The binder covers a stretch of beta sheet on its target, a DUF4279 domain-containing protein from an unclassified Butyrivibrio, along with a neighbouring loop rich in basic residues. The strands offer a mix of charged, aromatic and aliphatic side chains. The 68-residue minibinder meets this surface mainly through its second helix, helped by its loops and other helices.

The target sequence: MKEVLMISGDIVFKIVDNVEIKVDTINGIDPTKLVKRGEIKKFGRESKNLWSHVEHFNNNNEFELHFLEMLTKLCENPENVHQLMETYEYVGITIYIRSDYGQIGWEFSPEMISMIAALGCEVSIDILSGGMVLDN

The starting binder: RPFSYRNMTKEEREAYAEIQKLLKLIDKELGFGGELFYEIMKELHDDGVDINPDLAEKLRKVYEEVKQ

The predicted pose of the binder on its target:
């Protein structure tokens, strides 16, 4: 019952550029998805180069755990992330949040906020809510 | 340039809204229960694809094919 109000989704650390992304591993984080520029995607669109690491979460507790772990690894050597930001067009984190329900929420702990600020990269949040309401 | 909610032009916002609408319709016609919409929107945001009227037009054609 209570878990039906929980979020799910994906946390994505990504590098995007028209130029080749010459990154293997960053602070012990391996890529989970690589896309080459010029690949013909569905609907005939073309993509840029993408290097990304995706962590899925199934509830608020998993979001907190996975996001803290990612931030902690990146913050072990933030200069590596800063150098990526100087080298490539975009380096950032996107949090994709999903729920069938309209009333949803999550928290950013003080630790998360401090680490985001130390990295200096953009954190974008994308929400897909189905708008359902719990019965009586 | 990579997708960003910040500094979207009016044309980009209108195209984005149309793209969302079309993807929802395609997902519904194909019976994916929102999964196609979620995954494709993530791809568009991650891949740095330009959000523009040309993409919306391509999706409109896909919807017309699927609807039949």
């Amino acid at each position: 019952m209570k878990e039906v109000l929980m979020i799910s989704g994906d946390i994505v650390f990504k590098i995007v550029d028209n130029v080749e992304i010459k990154v293997d591993t960053i602070n012990g984080i391996d890529p989970t998805k690589l896309v080459k520029r010029g690949e013909i995607k569905k609907f005939g669109r073309e993509s840029k180069n993408l290097w990304s690491h995706v962590e899925h979460f199934n509830n608020n507790n998993e979001f907190e755990l996975h996001f803290l772990e990612m931030l902690t690894k990146l913050c072990e050597n933030p200069e590596n992330v800063h150098q990526l930001m100087e080298t490539y067009e975009y380096v950032g984190i996107t949090i994709y949040i999903r729920s069938d329900y309209g009333q949803i929420g999550w928290e950013f702990s003080p630790e998360m906020i401090s680490m985001i600020a130390a990295l200096g990269c953009e954190v974008s949040i994308d929400i897909l809510s189905g708008g359902m309401v719990l019965d009586n | 340039r990579p997708f960003s909610y910040r500094n979207m032009t009016k044309e980009e916002r209108e195209a984005y809204a149309e793209i969302q609408k079309l993807l929802k319709l395609i997902d519904k016609e194909l019976g994916f229960g929102g999964e196609l919409f979620y995954e494709i929107m993530k791809e568009l945001h991650d891949d740095g694809v330009d959000i523009n009227p040309d993409l919306a037009e391509k999706l409109r054609k896909v919807y017309e094919e699927v609807k039949q």

Each trial makes one or two swaps in the baseline, the best design so far. All structures and outcomes here are computed, so read them as plausible predictions that no experiment has checked.

## Trial 1: P2Y

Near the binder's N-terminus, P2 rests against the target's V16, E89 and Y90. Does P2Y leave binding intact?

Yes, and it is predicted to improve it, so Y2 joins the baseline. The tyrosine still lies against V16 and Y90, and adds a hydrogen bond to target K14 and a backbone hydrogen bond with E89. A ring with a polar tip probably suits this partly greasy, partly charged patch.

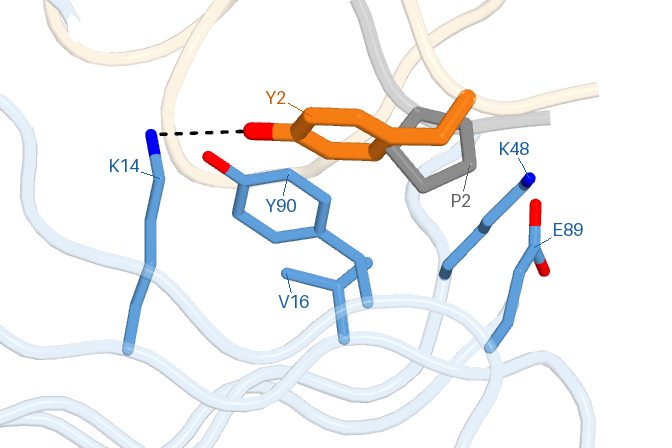
P2Y beside target K14, V16, E89 and Y90, with the old side chain gray, the new one orange and the target's residues blue. These views use one predicted model apiece and draw its polar contacts as dashes; the text follows the consensus of the predictions, so the two can differ.

## Trial 2: Y38I/D46E

In helix 2, Y38 hydrogen-bonds to target D10 and lies against Y96, R98 and L128. Binder D46 forms a salt bridge with target K14 and a hydrogen bond with Y96. Should we worry about Y38I/D46E?

Yes, predicted binding is far worse, and the baseline stands. The variant has no reliable placement on the target, so its contacts can't be read, and either swap could be responsible.

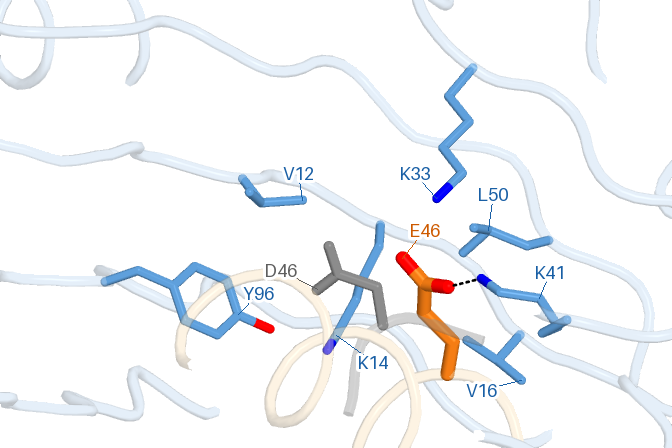
D46E with target residues including V12, K14, K33 and Y96.

## Trial 3: V49T/D50P

In the loop after helix 2, V49 touches the target's R45 and S47, while D50 makes no lasting contact. What is V49T/D50P likely to do to binding?

It is expected to enhance it greatly, and both swaps enter the baseline. T49 stays against R45 and now hydrogen-bonds to it, while P50 only grazes target E46. Threonine adds a hydroxyl to a valine-like shape, and proline may steady the loop, but their contributions can't be separated.

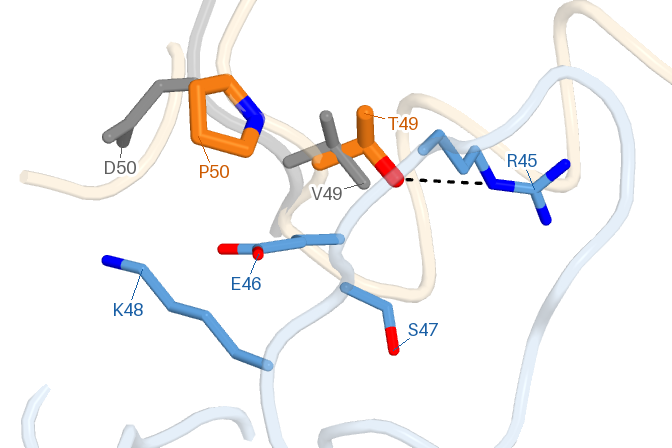
V49T/D50P beside target R45, E46, S47 and K48.

## Trial 4: E43D/D46E

Binder E43, in helix 2, forms salt bridges with the target's K42 and R45, while D46 holds target K14 and Y96. Does binding survive E43D/D46E, which keeps both charges?

It is predicted to suffer badly, and neither swap is kept. D43 pairs with target K33 and R45. E46 also turns to K33, giving up the K14 bridge and the Y96 hydrogen bond. Side-chain length seems to matter at one or both positions.

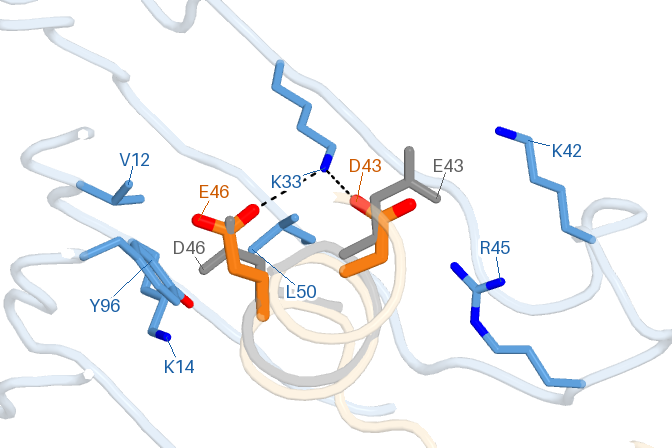
E43D/D46E among target K14, K33, K42, R45 and Y96.

## Trial 5: F37I/L44I

Also in helix 2, F37 leans on target L128, and L44 on target R45. Is there reason to fear that F37I/L44I will spoil binding?

No, modelled binding improves, and the baseline takes both swaps. I37 keeps the L128 contact, I44 only brushes R45, and binder G33 gains a backbone hydrogen bond with target R98. The branched side chains may let the helix settle differently, though their own contacts don't explain the gain.

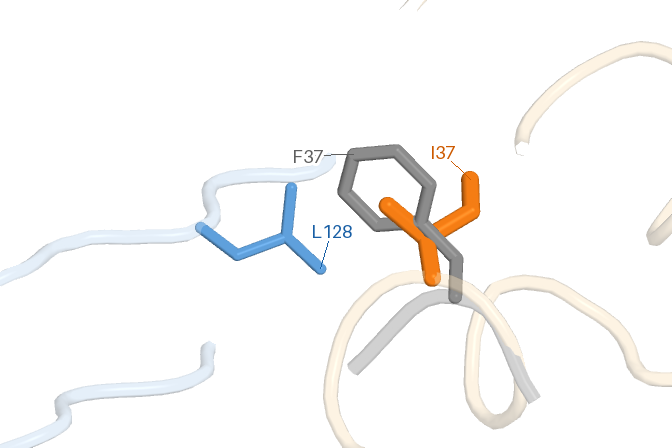
F37I next to target L128.

## Trial 6: Y38K/L59V

Binder Y38 spans the target's D10, Y96, R98 and L128, and L59 in helix 3 touches target F43. How is Y38K/L59V likely to affect binding?

The prediction is a steep decline, so the baseline stays. K38 reaches R98 and L128 but loses D10 and Y96, and V59 falls short of F43. A positive charge beside R98 may be unwelcome, although the lost packing at position 59 could matter too.

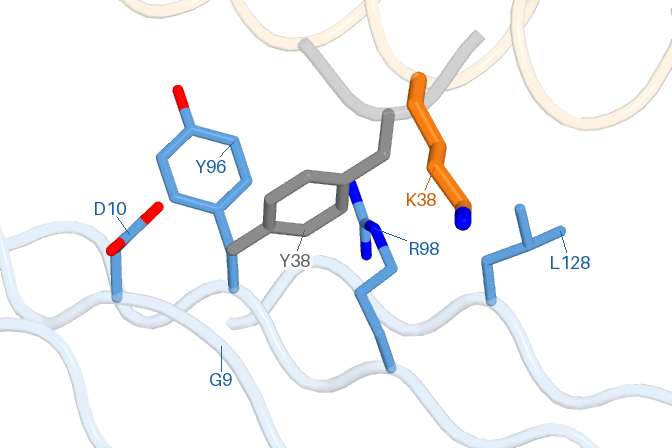
Y38K among target D10, Y96, R98 and L128.

## Trial 7: H45D/D46I

Binder H45 sits against target Y96 and hydrogen-bonds to D126, while its neighbour D46 pairs with target K14. Does H45D/D46I preserve binding?

No, it severely impairs predicted binding and is dropped. D45 hydrogen-bonds to Y96 but brings a negative charge close to D126. I46 touches target V12 and L50 and cannot form the K14 salt bridge. Repulsion and the missing charge pair are both plausible causes.

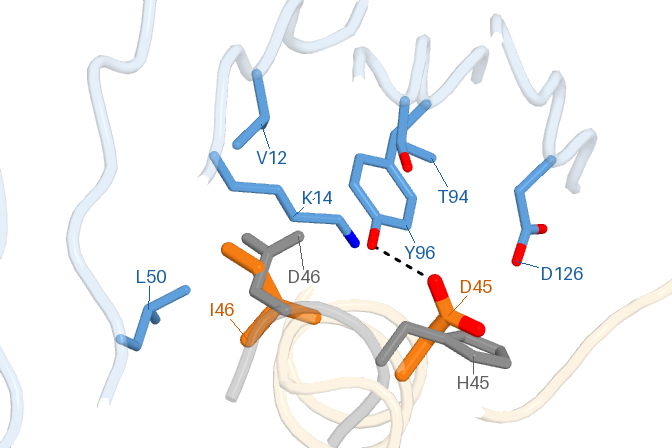
H45D/D46I with target V12, K14, L50, Y96 and D126.

## Trial 8: K42I

The binder's own K42 lies along target Y96 and forms a salt bridge with D10. Should K42I concern us?

Yes, binding is predicted to worsen sharply, so lysine stays. Isoleucine keeps the Y96 contact but loses D10, and binder H45 lets go of target Y96 and D126. Lysine appears to do two jobs, packing with its stem and pairing with its tip, and isoleucine can do only the first.

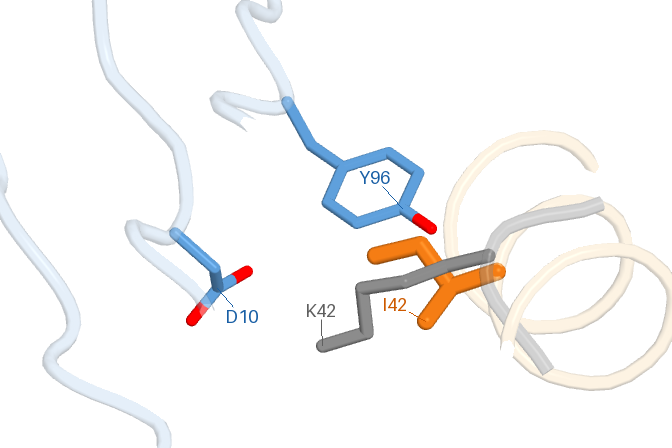
K42I beside target D10 and Y96.

## Trial 9: T49K

Binder T49 nestles against target R45 and hydrogen-bonds to it. What should we expect from T49K?

Much weaker binding is predicted, and the baseline keeps threonine. K49 leaves R45 to lie along target E46, S47 and K48. The lost hydrogen bond, together with an added positive charge near an already basic loop, probably accounts for the drop.

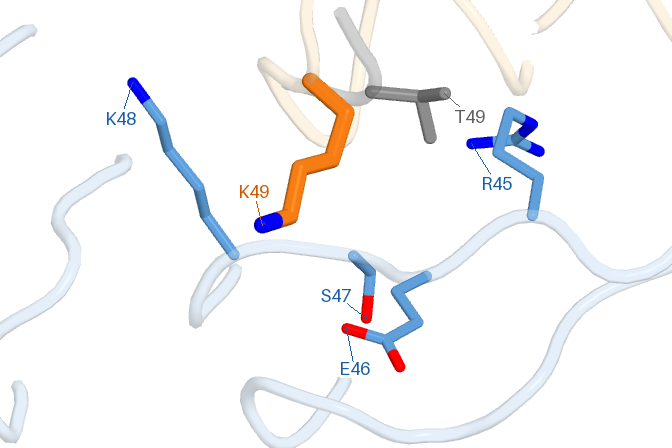
T49K beside target R45, E46, S47 and K48.

## Trial 10: G48L

Just past helix 2, G48 makes only glancing contact with the target's V16 and K48. Does binding hold up under G48L?

No, the computed result is far worse, with no dependable bound arrangement, and glycine stays. Glycine can adopt backbone angles that other residues find difficult, so leucine may strain the turn out of the helix, or it may simply lack room.

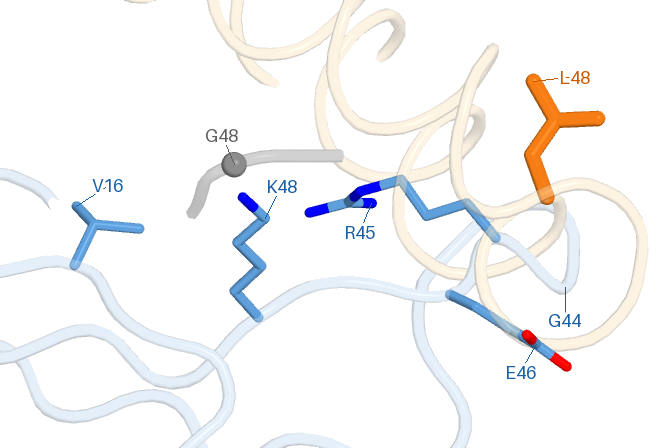
G48L laid onto the baseline's pose, near target V16, R45 and K48.

## Trial 11: I44L

Binder I44 just skims target R45. Is it risky to restore the original leucine with I44L?

Yes, predicted binding falls a long way, so isoleucine remains. L44 now touches target F43, while binder I40 loses F43, I37 loses target L128, and G33 loses its bond to target R98. With I37 present, the branching at position 44 seems to influence how the whole helix sits.

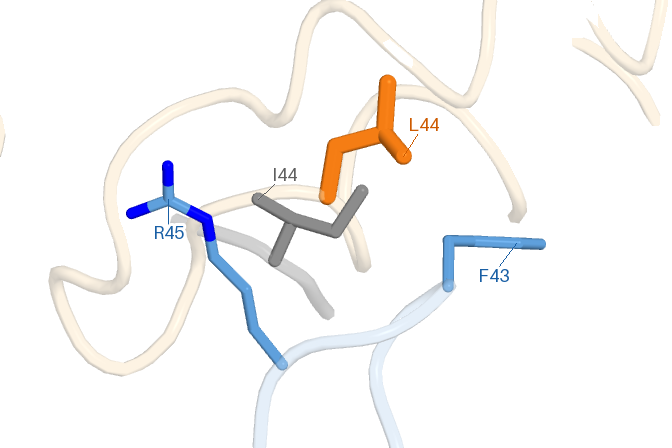
I44L with target F43 and R45.

## Trial 12: Y2P/M8A

Binder Y2 engages the target's K14, V16, E89 and Y90, while M8, in the same loop, has no stable partner on the target. What is Y2P/M8A likely to do?

It is expected to diminish binding, and the baseline is unchanged. P2 retains V16 and Y90 but lacks the tyrosine's hydrogen bonds, and A8 stays clear of the target. This mirrors the first trial, though M8A may contribute.

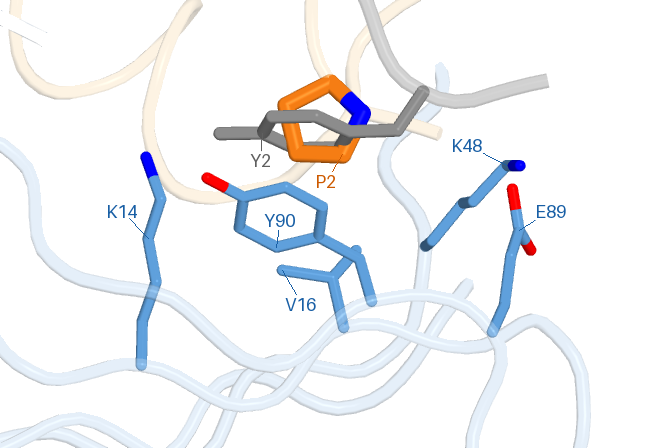
Y2P beside target K14, V16, E89 and Y90.

## Trial 13: Y5K/V62K

Y5, in the binder's opening loop, hydrogen-bonds to target D126, and V62 in helix 3 touches target F43. Does Y5K/V62K leave binding intact?

Yes, predicted binding is essentially untouched, and without a gain the baseline stays. K5 forms a salt bridge with D126 and a hydrogen bond with target S124, while K62 still meets F43. Both positions may be tolerant, or a gain at one may cancel a loss at the other.

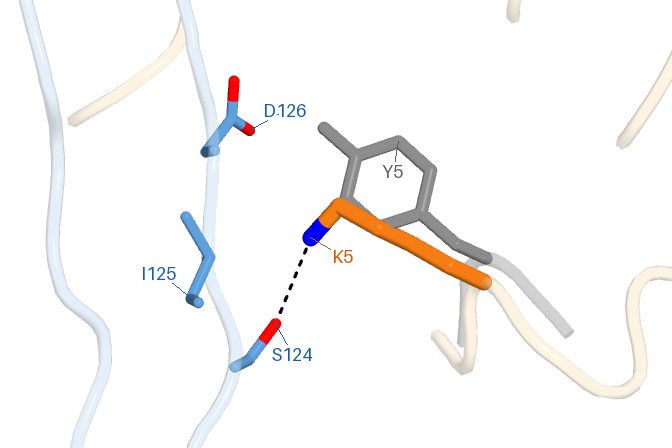
Y5K beside target S124, I125 and D126.

## Trial 14: Y2G

The ring of binder Y2 covers target V16 and Y90, and the residue hydrogen-bonds with K14 and E89. Should we be uneasy about Y2G?

Yes, modelled binding weakens, and tyrosine is retained. G2 makes only faint contact with V16. Binder R1 moves onto E89 and Y90, but apparently cannot make up for the missing ring and the bond to K14.

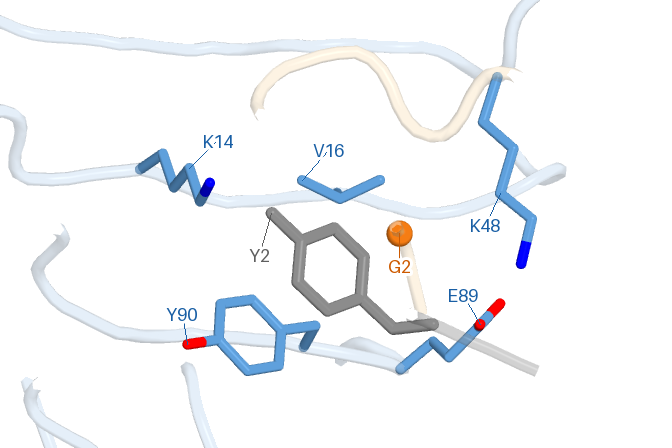
Y2G with target K14, V16, E89 and Y90.

## Trial 15: D46K

Binder D46 pairs with target K14 and hydrogen-bonds to Y96. What might reversing its charge with D46K do?

It is predicted to weaken binding drastically, so aspartate stays. No trustworthy placement emerges to show new contacts. The likely trouble is that lysine replaces an attraction to K14 with a repulsion, in a region that also holds target K33.

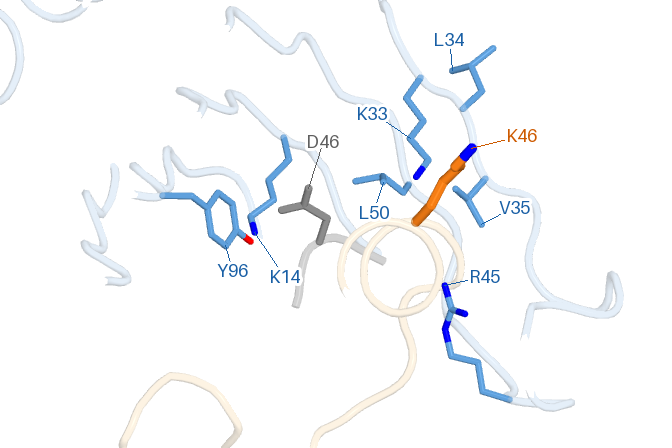
D46K laid onto the baseline's pose, near target K14, K33 and Y96.

## Trial 16: K58R

From helix 3, K58 touches target G44 and hydrogen-bonds to its backbone. Is binding preserved with K58R?

Yes, it is computed to be about the same, and the baseline keeps lysine. R58 contacts both F43 and G44 on the target and hydrogen-bonds to the backbone of each. Either long, basic side chain seems adequate, and the extra contacts bring no clear benefit.

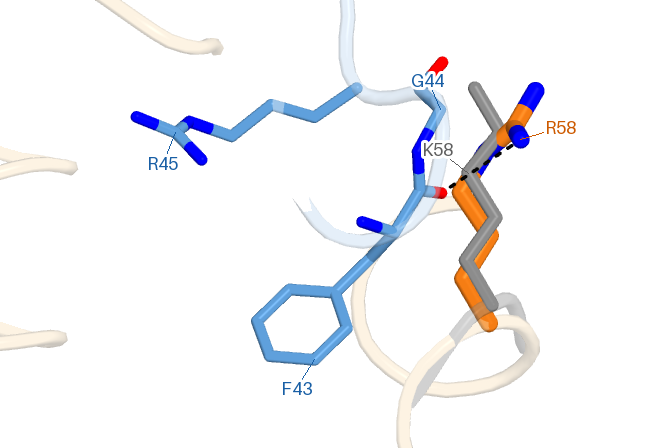
K58R beside target F43, G44 and R45.

## Trial 17: Y38R

Binder Y38 hydrogen-bonds to both the side chain and backbone of target D10, with its ring against Y96, R98 and L128. Is Y38R cause for worry?

Yes, binding is predicted to worsen, and the swap is set aside. Like lysine before it, arginine keeps R98 and L128 but loses D10 and Y96. Binder E35 again loses its salt bridge to R98. Tyrosine's ring and hydroxyl seem better matched to this site than a flexible, positive side chain.

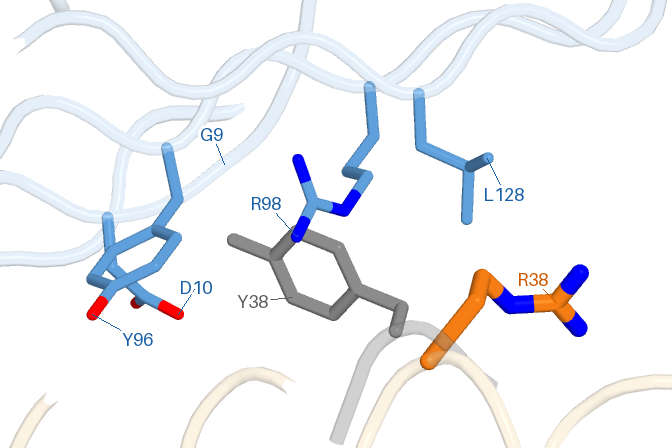
Y38R among target D10, Y96, R98 and L128.

## Trial 18: Y16H/K42H

Y16 in helix 1 lightly brushes target D126, while binder K42 bridges to target D10 and lies on Y96. What is the likely effect of Y16H/K42H?

Predicted binding declines, and neither swap is kept. H16 has no persistent target contact, and H42 holds Y96 but loses D10. The missing salt bridge echoes K42I and is a reasonable suspect, though Y16H may share the blame.

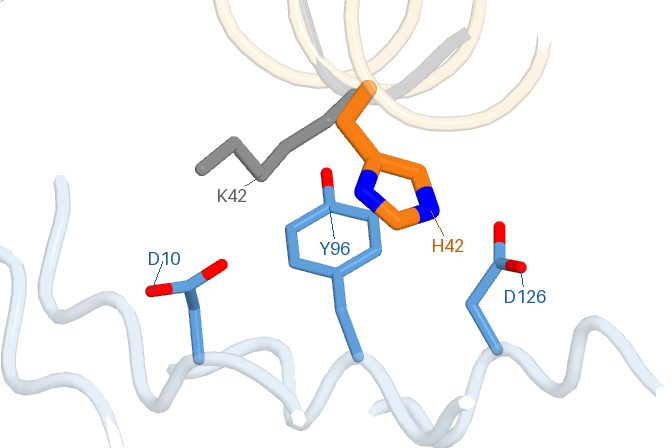
K42H with target D10, Y96 and D126.

## What this target wants

The best design is the baseline from trial 5. It carries P2Y/F37I/L44I/V49T/D50P and is predicted to bind far better than the start, with a confidently modelled interface.

Its sequence: RYFSYRNMTKEEREAYAEIQKLLKLIDKELGFGGELIYEIMKEIHDDGTPINPDLAEKLRKVYEEVKQ

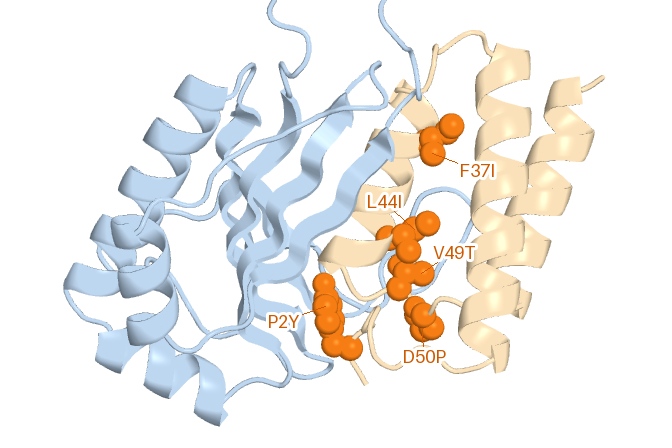
The whole final complex, with the target pale blue, the binder pale orange and the side chains that differ from the start as orange spheres.

The predictions favor an interface carried by helix 2, with binder residues 38, 42, 45 and 46 gathered around target Y96. Position 38 does best with tyrosine and position 42 with lysine, both reaching target D10. Position 46 favors aspartate facing target K14. Every variant that changes it fares far worse, although only D46K tests it alone. Binder H45 and E43, which meet target D126 and the basic loop respectively, also look worth keeping, on the evidence of paired swaps.

Around that core, the predictions favor tyrosine at binder position 2 over target V16 and Y90, isoleucine at 44, glycine at 48, and a small hydrogen-bonding threonine at 49 beside target R45. Binder I37 and P50 belong to successful pairs, but neither is shown to help alone. Positions 5, 58 and 62 appear more forgiving.

The swaps to avoid are those that put positive charge at binder positions 38, 46 or 49, remove the charge at 42, or add bulk at 48. Even conservative swaps deserve care, since exchanging isoleucine for leucine at 44 is enough to cause a large predicted loss.